Researcher: The surface this nanobody covers on killer suppression protein HigA, from Streptomycetaceae, is a patch of strands bordered by loops and an arginine-bearing helix.

The target sequence is: MDVWYADRKLRKICESEKDLRRTYGAPLAGKVGQRLRALEAAETLEDMRPPALGRCHELTGDREGCLSLHLNANWRLIFSPTEFAEDEQGGLDWSSVTSVTIEGIEDYH

The starting nanobody is: EVQLVESGGGVVQPGGSLRLSCAASGFTIKDKIMYWYRQAAGIERELIASINFQGFPKYVDSVKGRFTISRDNSENTMYLQMNSLRAEDTGLYYCATTVIIRGRVKQVWGQGTLVTVSS

Structure prediction before any mutation:
Amino acid sequence: MDVWYADRKLRKICESEKDLRRTYGAPLAGKVGQRLRALEAAETLEDMRPPALGRCHELTGDREGCLSLHLNANWRLIFSPTEFAEDEQGGLDWSSVTSVTIEGIEDYH
Amino acid sequence: EVQLVESGGGVVQPGGSLRLSCAASGFTIKDKIMYWYRQAAGIERELIASINFQGFPKYVDSVKGRFTISRDNSENTMYLQMNSLRAEDTGLYYCATTVIIRGRVKQVWGQGTLVTVSS
């Protein structure tokens, strides 16, 4: 999929393996890189649906419209569809999503 | 405080034009992807356009060729130029972005500006 970034500083960090490691440490930076490569390699968001790695799921509440990928116990990669269509029930049609926007890397602490 | 305020809505005849503005405060838009949504009566809000921090726009098919999203970083303001308006374009128009507040991703919405296309 096409991978966009919500924020210029976030893009700069995520596109640099050195900056990822400096910002998040080597283990978490490795997980972030792996998830970004998985998103880039997927043809549509449907390829990210469980049982694919990362327990990809839609968020609710004040983060509705976003999705989460698991990085570790405390950290998540938050992203959204850049373009999409609704399914027959008015929910997100994952197979219609060919572009995503990285919104942030979130610590649940 | 992070805030978005839309303006420029009004009543216009079919085939007419309007220009919407989205003024941001509490953050600068220059580093942010920005969005326009619309909501017709009785349906859910729909994404219609986005513009990234490099100025590259995206549109849904129903507005391509008629609507133009733009940004003016010096005024901290985003715009939506709407041409060739149709009755189905009637609705509330919202601007939006995402921010990180206390380590969490959060969406920020404006109050909306009403666009009515009627003869």

Modeller: Every structure and binding outcome here comes from computation, not experiment. Numbering runs sequentially along each chain, without an antibody scheme, and changes are always in the binder. Each candidate is compared with the working design, the best so far.

Researcher: In CDR3, Val105 rests against target Ile78, Glu103 and Gly104, with a backbone hydrogen bond to Glu106. What does Val105→Leu do?

Modeller: It is predicted to bind worse, and no reliable pose emerges. Leucine is also hydrophobic but reaches farther, so space may be limited.

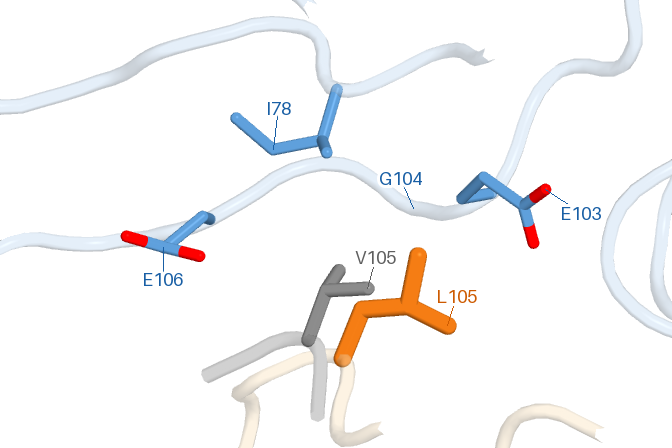
Val105→Leu laid onto the earlier pose, with the old side chain gray, the new one orange, and target Ile78, Glu103, Gly104 and Glu106 blue. Here and below, any dashes link polar atoms that lie close in one sampled model; the discussion ignores those that don't recur across predictions.

Researcher: And Val105→Tyr, against that same patch?

Modeller: Predicted binding is weaker, again without a dependable pose. An aromatic ring probably needs more room than this site offers, and valine stays.

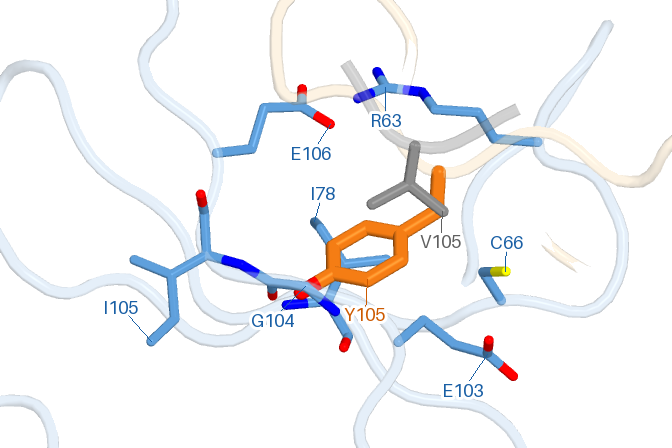
Val105→Tyr overlaid on the earlier pose, near target Ile78, Glu103 and Gly104.

Researcher: What about Thr98→Phe/Gly103→Ala in CDR3? Thr98 lies against target Glu103 and hydrogen-bonds to it, while binder Gly103 only grazes target Glu106 and Asp107.

Modeller: The pair underperforms in silico and cannot be placed with confidence. Trading a hydroxyl for a bulky ring beside a carboxylate could be costly, though the alanine may contribute too.

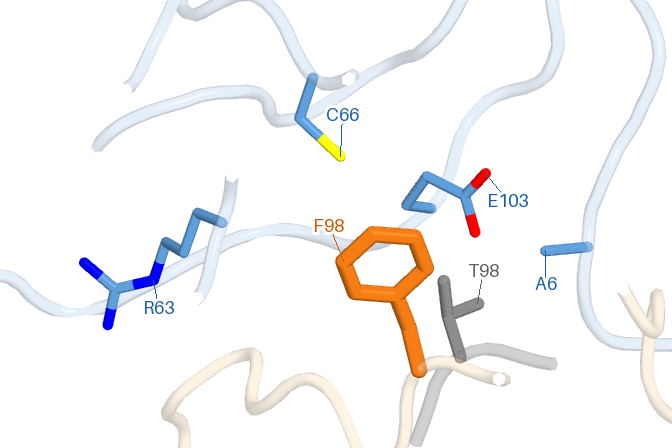
Thr98→Phe with target Ala6, Arg63, Cys66 and Glu103.

Researcher: Phe56 in CDR2 leans on target Trp4. How does Phe56→Asp fare?

Modeller: It is predicted to bind better and becomes the working design. Aspartate still meets Trp4, so a ring seems unnecessary here. Binder Lys58 exchanges its hydrogen bond to target Ser99 for packing, but these contacts do not explain the gain.

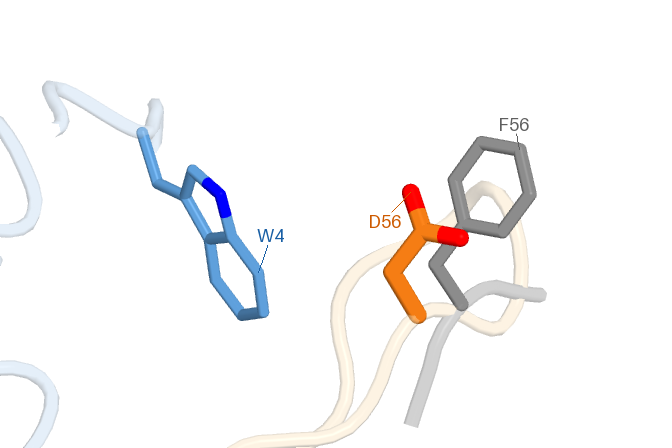
Phe56→Asp beside target Trp4.

Researcher: Ile33 in CDR1 touches target Trp4, Ala6 and Thr101, and pairs backbone to backbone with Ala6. What happens with Ile33→Asp?

Modeller: Predicted binding is weaker. Only the Ala6 contacts survive at that position, and binder Tyr35 loses its hydrogen bond to target Glu103. A charged group may be hard to accommodate where it is partly shielded from water.

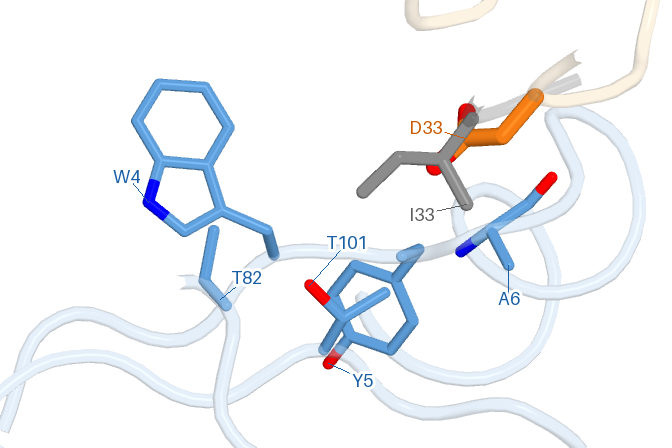
Ile33→Asp among target Trp4, Ala6 and Thr101.

Researcher: And Tyr59→Arg, where the CDR2 tyrosine just brushes target Glu83?

Modeller: The prediction is essentially unchanged, so tyrosine stays. Arginine also only skims Glu83, apparently too peripheral for the opposite charges to help.

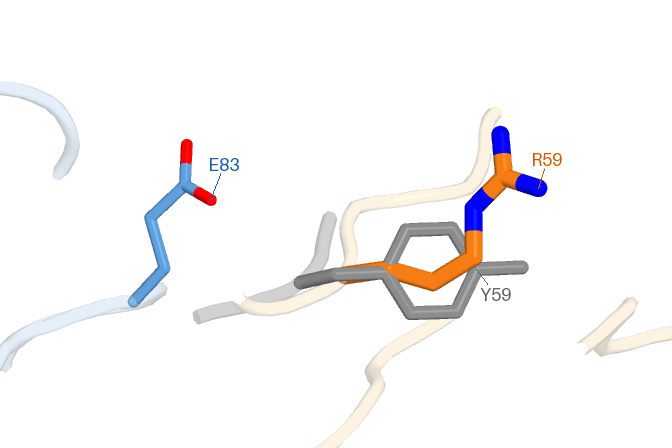
Tyr59→Arg near target Glu83.

Researcher: Ser50 in CDR2 hydrogen-bonds to the backbone of target Thr82. What does Ser50→Tyr give?

Modeller: That candidate underperforms in silico, with no trustworthy pose. Both residues carry a hydroxyl, but tyrosine holds it much farther out, probably beyond where the bond can form.

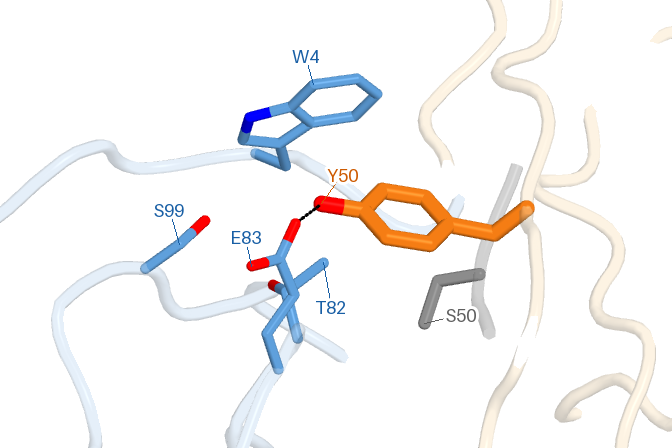
Ser50→Tyr with target Trp4, Thr82, Glu83 and Ser99.

Researcher: Lys58, also in CDR2, forms a salt bridge with target Asp2 and lies along Trp4, Thr82, Glu83 and Ser99. How about Lys58→Phe?

Modeller: It is predicted to bind worse. Of those partners, phenylalanine keeps only Glu83. Lysine's flexible chain and positive tip likely suit this acidic neighborhood better than a rigid, neutral ring.

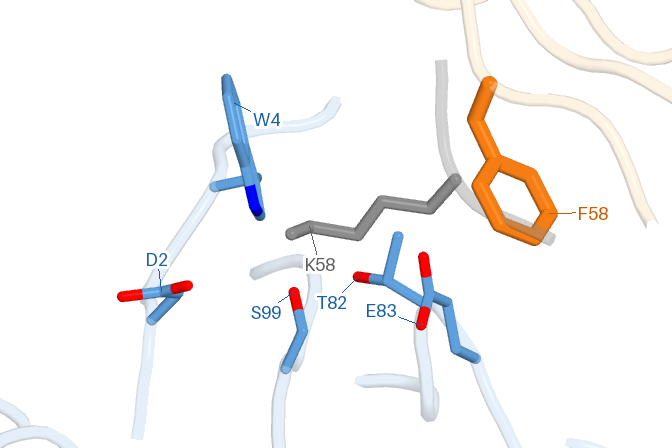
Lys58→Phe with target Asp2, Trp4, Thr82 and Glu83.

Researcher: Consider Phe53→Trp/Arg104→Trp. Phe53 in CDR2 sits against target Asp7, Arg8 and Arg11, and Arg104 in CDR3 is near the like-charged target Arg63.

Modeller: Together they weaken predicted binding. Trp53 adds target Tyr5 and Ala6, and Trp104 settles against Arg63, but binder Ile33 loses packing and Tyr35 loses its hydrogen bond. The extra bulk may unsettle neighboring contacts, though neither change can be singled out.

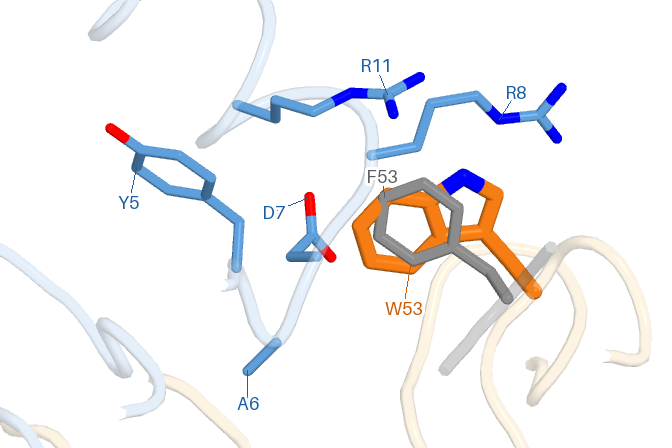
Phe53→Trp with target Tyr5, Ala6, Asp7, Arg8 and Arg11.

Researcher: What about Phe53→Tyr alone, against the same aspartate and arginines?

Modeller: This underperforms in silico. Tyrosine hydrogen-bonds to the backbone of target Tyr5 but gives up Arg11, while binder Ile33 and Asn52 lose target Trp4. The new bond seems not to repay the lost packing.

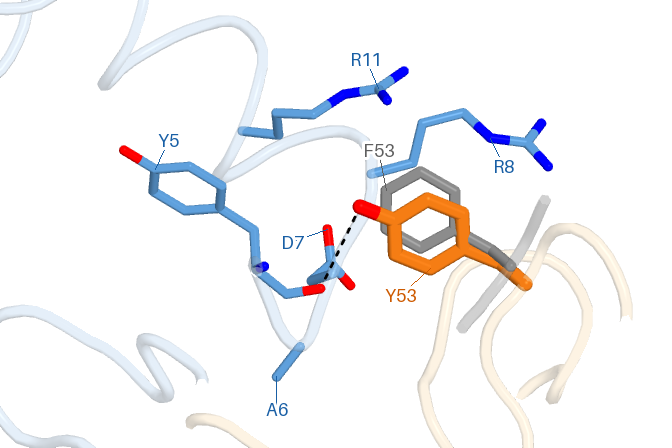
Phe53→Tyr near target Tyr5, Asp7, Arg8 and Arg11.

Researcher: Asn52 in CDR2 touches target Trp4, and Val105 still occupies its patch by target Ile78. What comes of Asn52→Met/Val105→Met?

Modeller: Predicted binding is far weaker, and the pose is unresolved. That fits the earlier trouble with larger residues at binder position 105, although Met52 may share the blame.

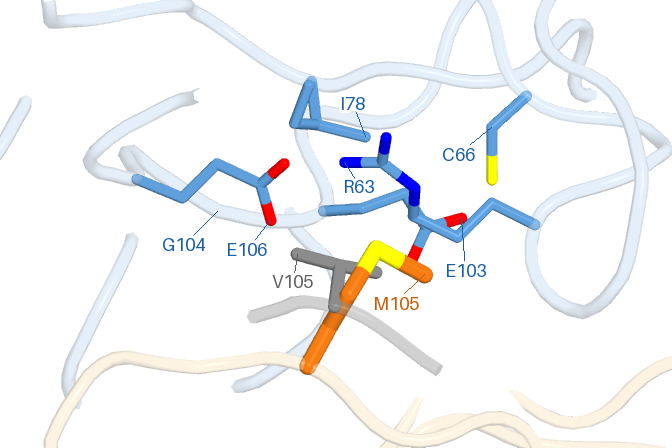
Val105→Met laid onto the earlier pose, near target Ile78, Glu103 and Gly104.

Researcher: And Ile33→Gln/Pro57→Thr? Ile33 contacts target Trp4, Ala6 and Thr101, whereas Pro57 in CDR2 hardly reaches Trp4.

Modeller: This candidate outperforms the working design in silico, and both changes carry forward. Gln33 keeps isoleucine's contacts and adds a hydrogen bond to target Thr101, while Thr57 stays marginal. A neutral polar group plausibly suits this spot, but replacing proline could also help by freeing the backbone.

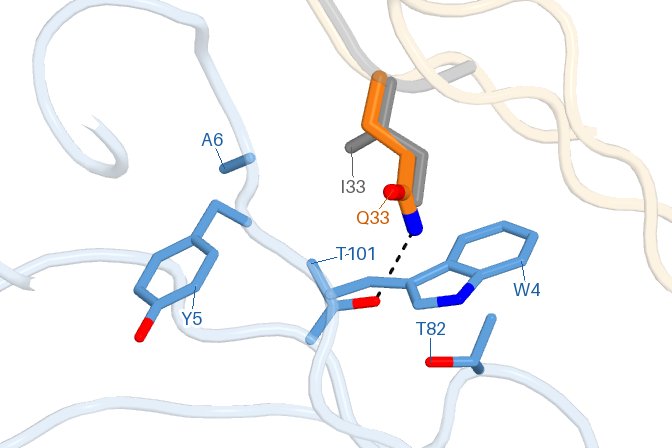
Ile33→Gln among target Trp4, Ala6 and Thr101.

Researcher: How does Lys58→His/Gly103→His compare? The lysine bridges to target Asp2 and lies across Trp4, and the glycine sits at the fringe of target Glu106 and Asp107.

Modeller: It is predicted to bind worse. His58 hydrogen-bonds to the backbone of target Thr82, and His103 meets target Trp75 and pairs with the Asp107 backbone. However, the Asp2 salt bridge disappears, as does one between binder Lys106 and target Asp62. Those losses may outweigh the additions.

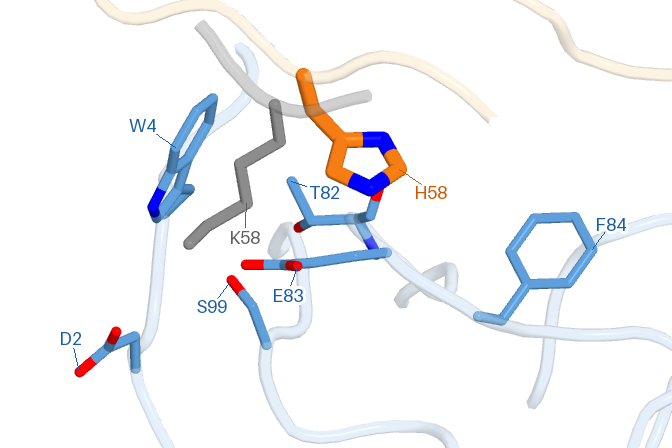
Lys58→His with target Asp2, Trp4, Thr82 and Glu83.

Researcher: Gln107 in CDR3 makes only glancing contact with target Asp62, Glu64 and Cys66. What does Gln107→Pro do?

Modeller: Predicted binding is stronger, so proline joins the working design. It rests on target Arg63, which also gains a hydrogen bond from the backbone of binder Val105, and binder Arg104 now touches target Glu106. Proline restricts the backbone and may hold CDR3 in a shape that fits.

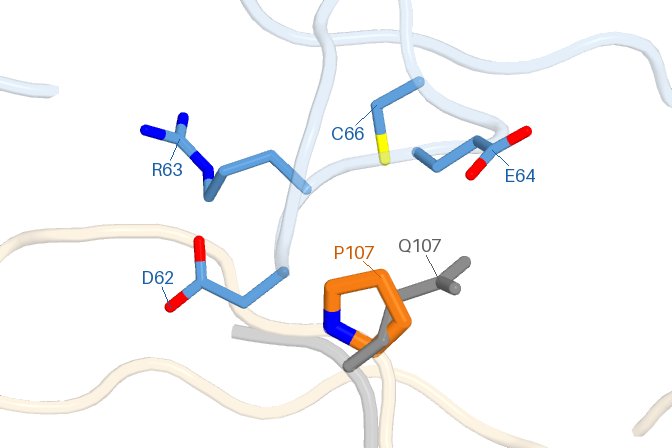
Gln107→Pro beside target Asp62, Arg63, Glu64 and Cys66.

Researcher: Binder Gln33 sits among target Trp4, Ala6 and Thr101, hydrogen-bonding to the latter two. What about Gln33→Trp?

Modeller: It underperforms in silico by a wide margin. Tryptophan reaches target Thr82 but drops the Thr101 bond, and binder Tyr35 and Ser50 lose their hydrogen bonds as well. The large ring probably pushes these polar partners out of alignment.

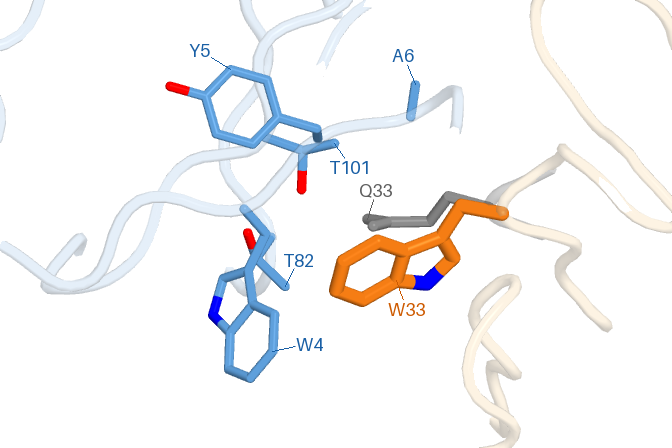
Gln33→Trp among target Trp4, Ala6, Thr82 and Thr101.

Researcher: Take Tyr59→Asn/Val105→Gly. Tyr59 skims target Glu83, while Val105 fills its patch by target Ile78 and bonds through its backbone to target Arg63 and Glu106.

Modeller: Predicted binding is about level, and neither change is kept. The pose shifts: Gly105 pairs with the backbone of target Ile105, Asn59 grazes target Phe84, and binder Gln33 loses target Trp4 and Thr101. New contacts, including a salt bridge from binder Lys32 to target Asp7, may compensate. Shrinking position 105 seems easier to absorb than enlarging it.

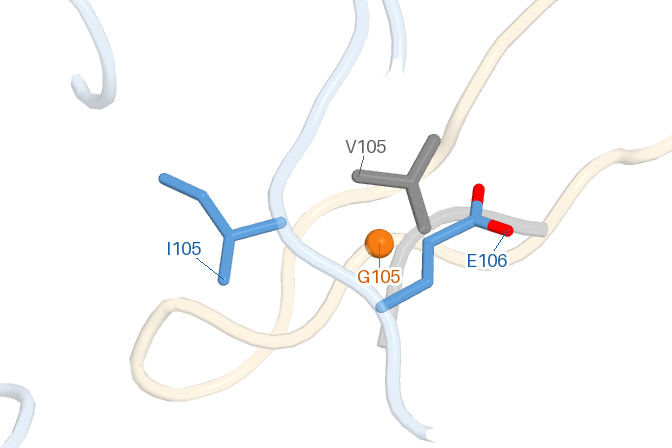
Val105→Gly with the old binder laid onto the new pose, beside target Ile105 and Glu106.

Researcher: What of Gln33→Thr/Gln54→Asp? Gln33 has its hydrogen bond to target Thr101, and Gln54 in CDR2 has one to target Arg11.

Modeller: The pair is predicted to bind better and is carried forward. Thr33 preserves the packing and backbone pairing, trading the Thr101 bond for one to the backbone of target Tyr5. Asp54 forms salt bridges with target Arg8 and Arg11. A negative charge should suit that helix, though either change could account for the gain.

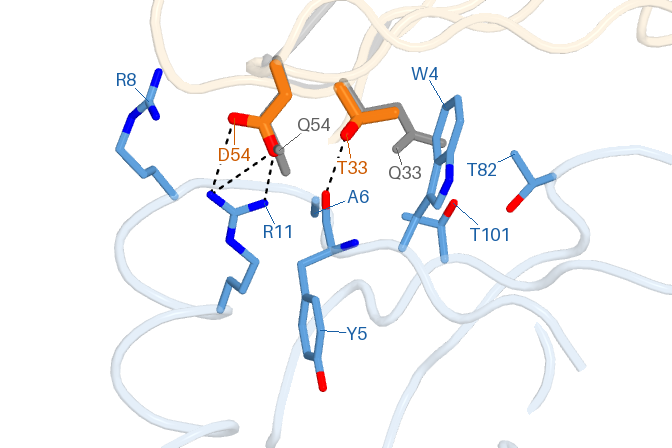
Gln33→Thr/Gln54→Asp with target Tyr5, Ala6, Arg8, Arg11 and Thr101.

Researcher: And Asn52→Phe/Phe53→Leu? Asn52 touches target Trp4, and Phe53 now lies against target Tyr5, Asp7, Arg8 and Arg11, with a backbone bond to Arg8.

Modeller: Predicted binding is much weaker, with no convincing pose to inspect. A ring at 52 might crowd Trp4, and leucine at 53 lacks a flat face for the arginines, but the two effects cannot be separated.

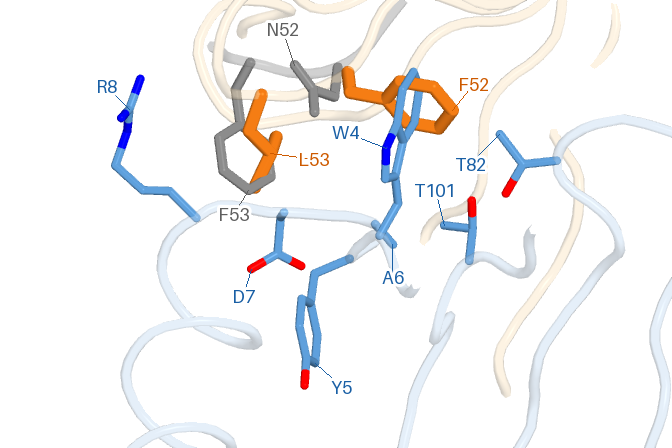
Asn52→Phe/Phe53→Leu overlaid on the earlier pose, near target Trp4, Tyr5, Asp7 and Arg8.

Researcher: Asp31 in CDR1 holds target Arg8 through packing, backbone pairing and a salt bridge, and Phe53 touches the same arginine. How does Asp31→Tyr/Phe53→Tyr fare?

Modeller: It underperforms in silico. Tyr31 retains the packing and backbone bond but cannot form the salt bridge, and Tyr53 loses target Tyr5 and the backbone bond to Arg8. Removing the charge may hurt, although tyrosine at 53 is also unfavorable alone in an earlier candidate.

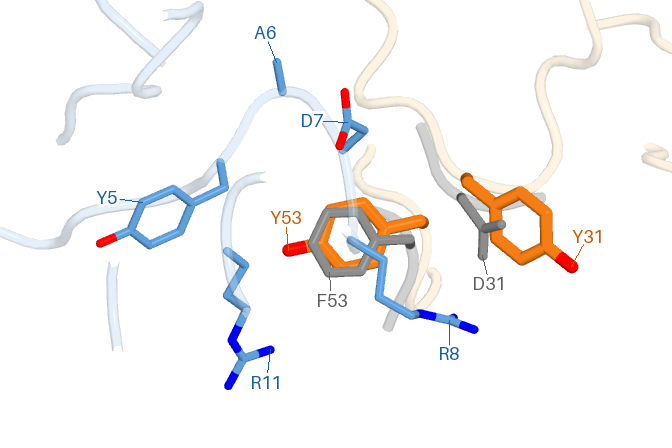
Asp31→Tyr/Phe53→Tyr with target Tyr5, Asp7, Arg8 and Arg11.

Researcher: Which design ranks highest overall?

Modeller: The one carrying Ile33→Thr/Gln54→Asp/Phe56→Asp/Pro57→Thr/Gln107→Pro, which is predicted to bind far better than the start.

Its sequence is: EVQLVESGGGVVQPGGSLRLSCAASGFTIKDKTMYWYRQAAGIERELIASINFDGDTKYVDSVKGRFTISRDNSENTMYLQMNSLRAEDTGLYYCATTVIIRGRVKPVWGQGTLVTVSS

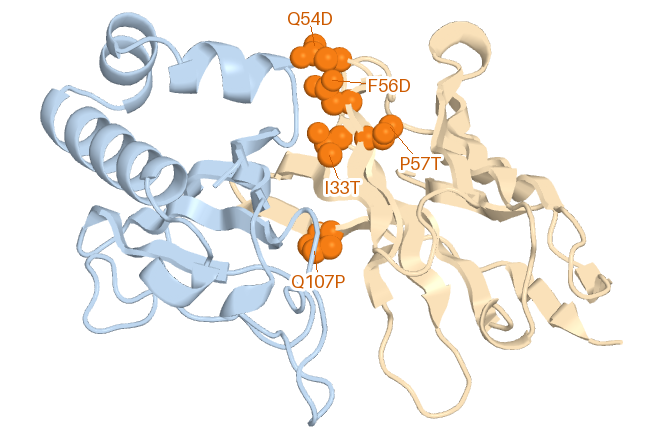
The final complex, with the target pale blue, the binder pale orange and side chains that differ from the start as orange spheres.

Researcher: So what does this target want from a binder?

Modeller: The predictions favor acidic residues at binder positions 31 and 54 facing the helix that carries target Arg8 and Arg11, with phenylalanine at 53 and a lysine at 58 reaching target Asp2. Over the strands, they favor a modest, uncharged side chain at 33, such as threonine, that can both pack and hydrogen-bond. Binder Tyr35 and Thr98 supply hydroxyls for target Glu103, Ser50 and Asn52 stay small, and position 56 does better with aspartate than phenylalanine. In CDR3, the preference is for nothing larger than valine at 105 and for proline at 107, against target Arg63.

They disfavor aspartate or tryptophan at 33, giving up salt bridges, and added bulk at 50, 53 or 105. The same may hold for bulk at 52 and 98, though those changes appear only in pairs. On this surface, a larger side chain's new contacts often come at the expense of its neighbors'.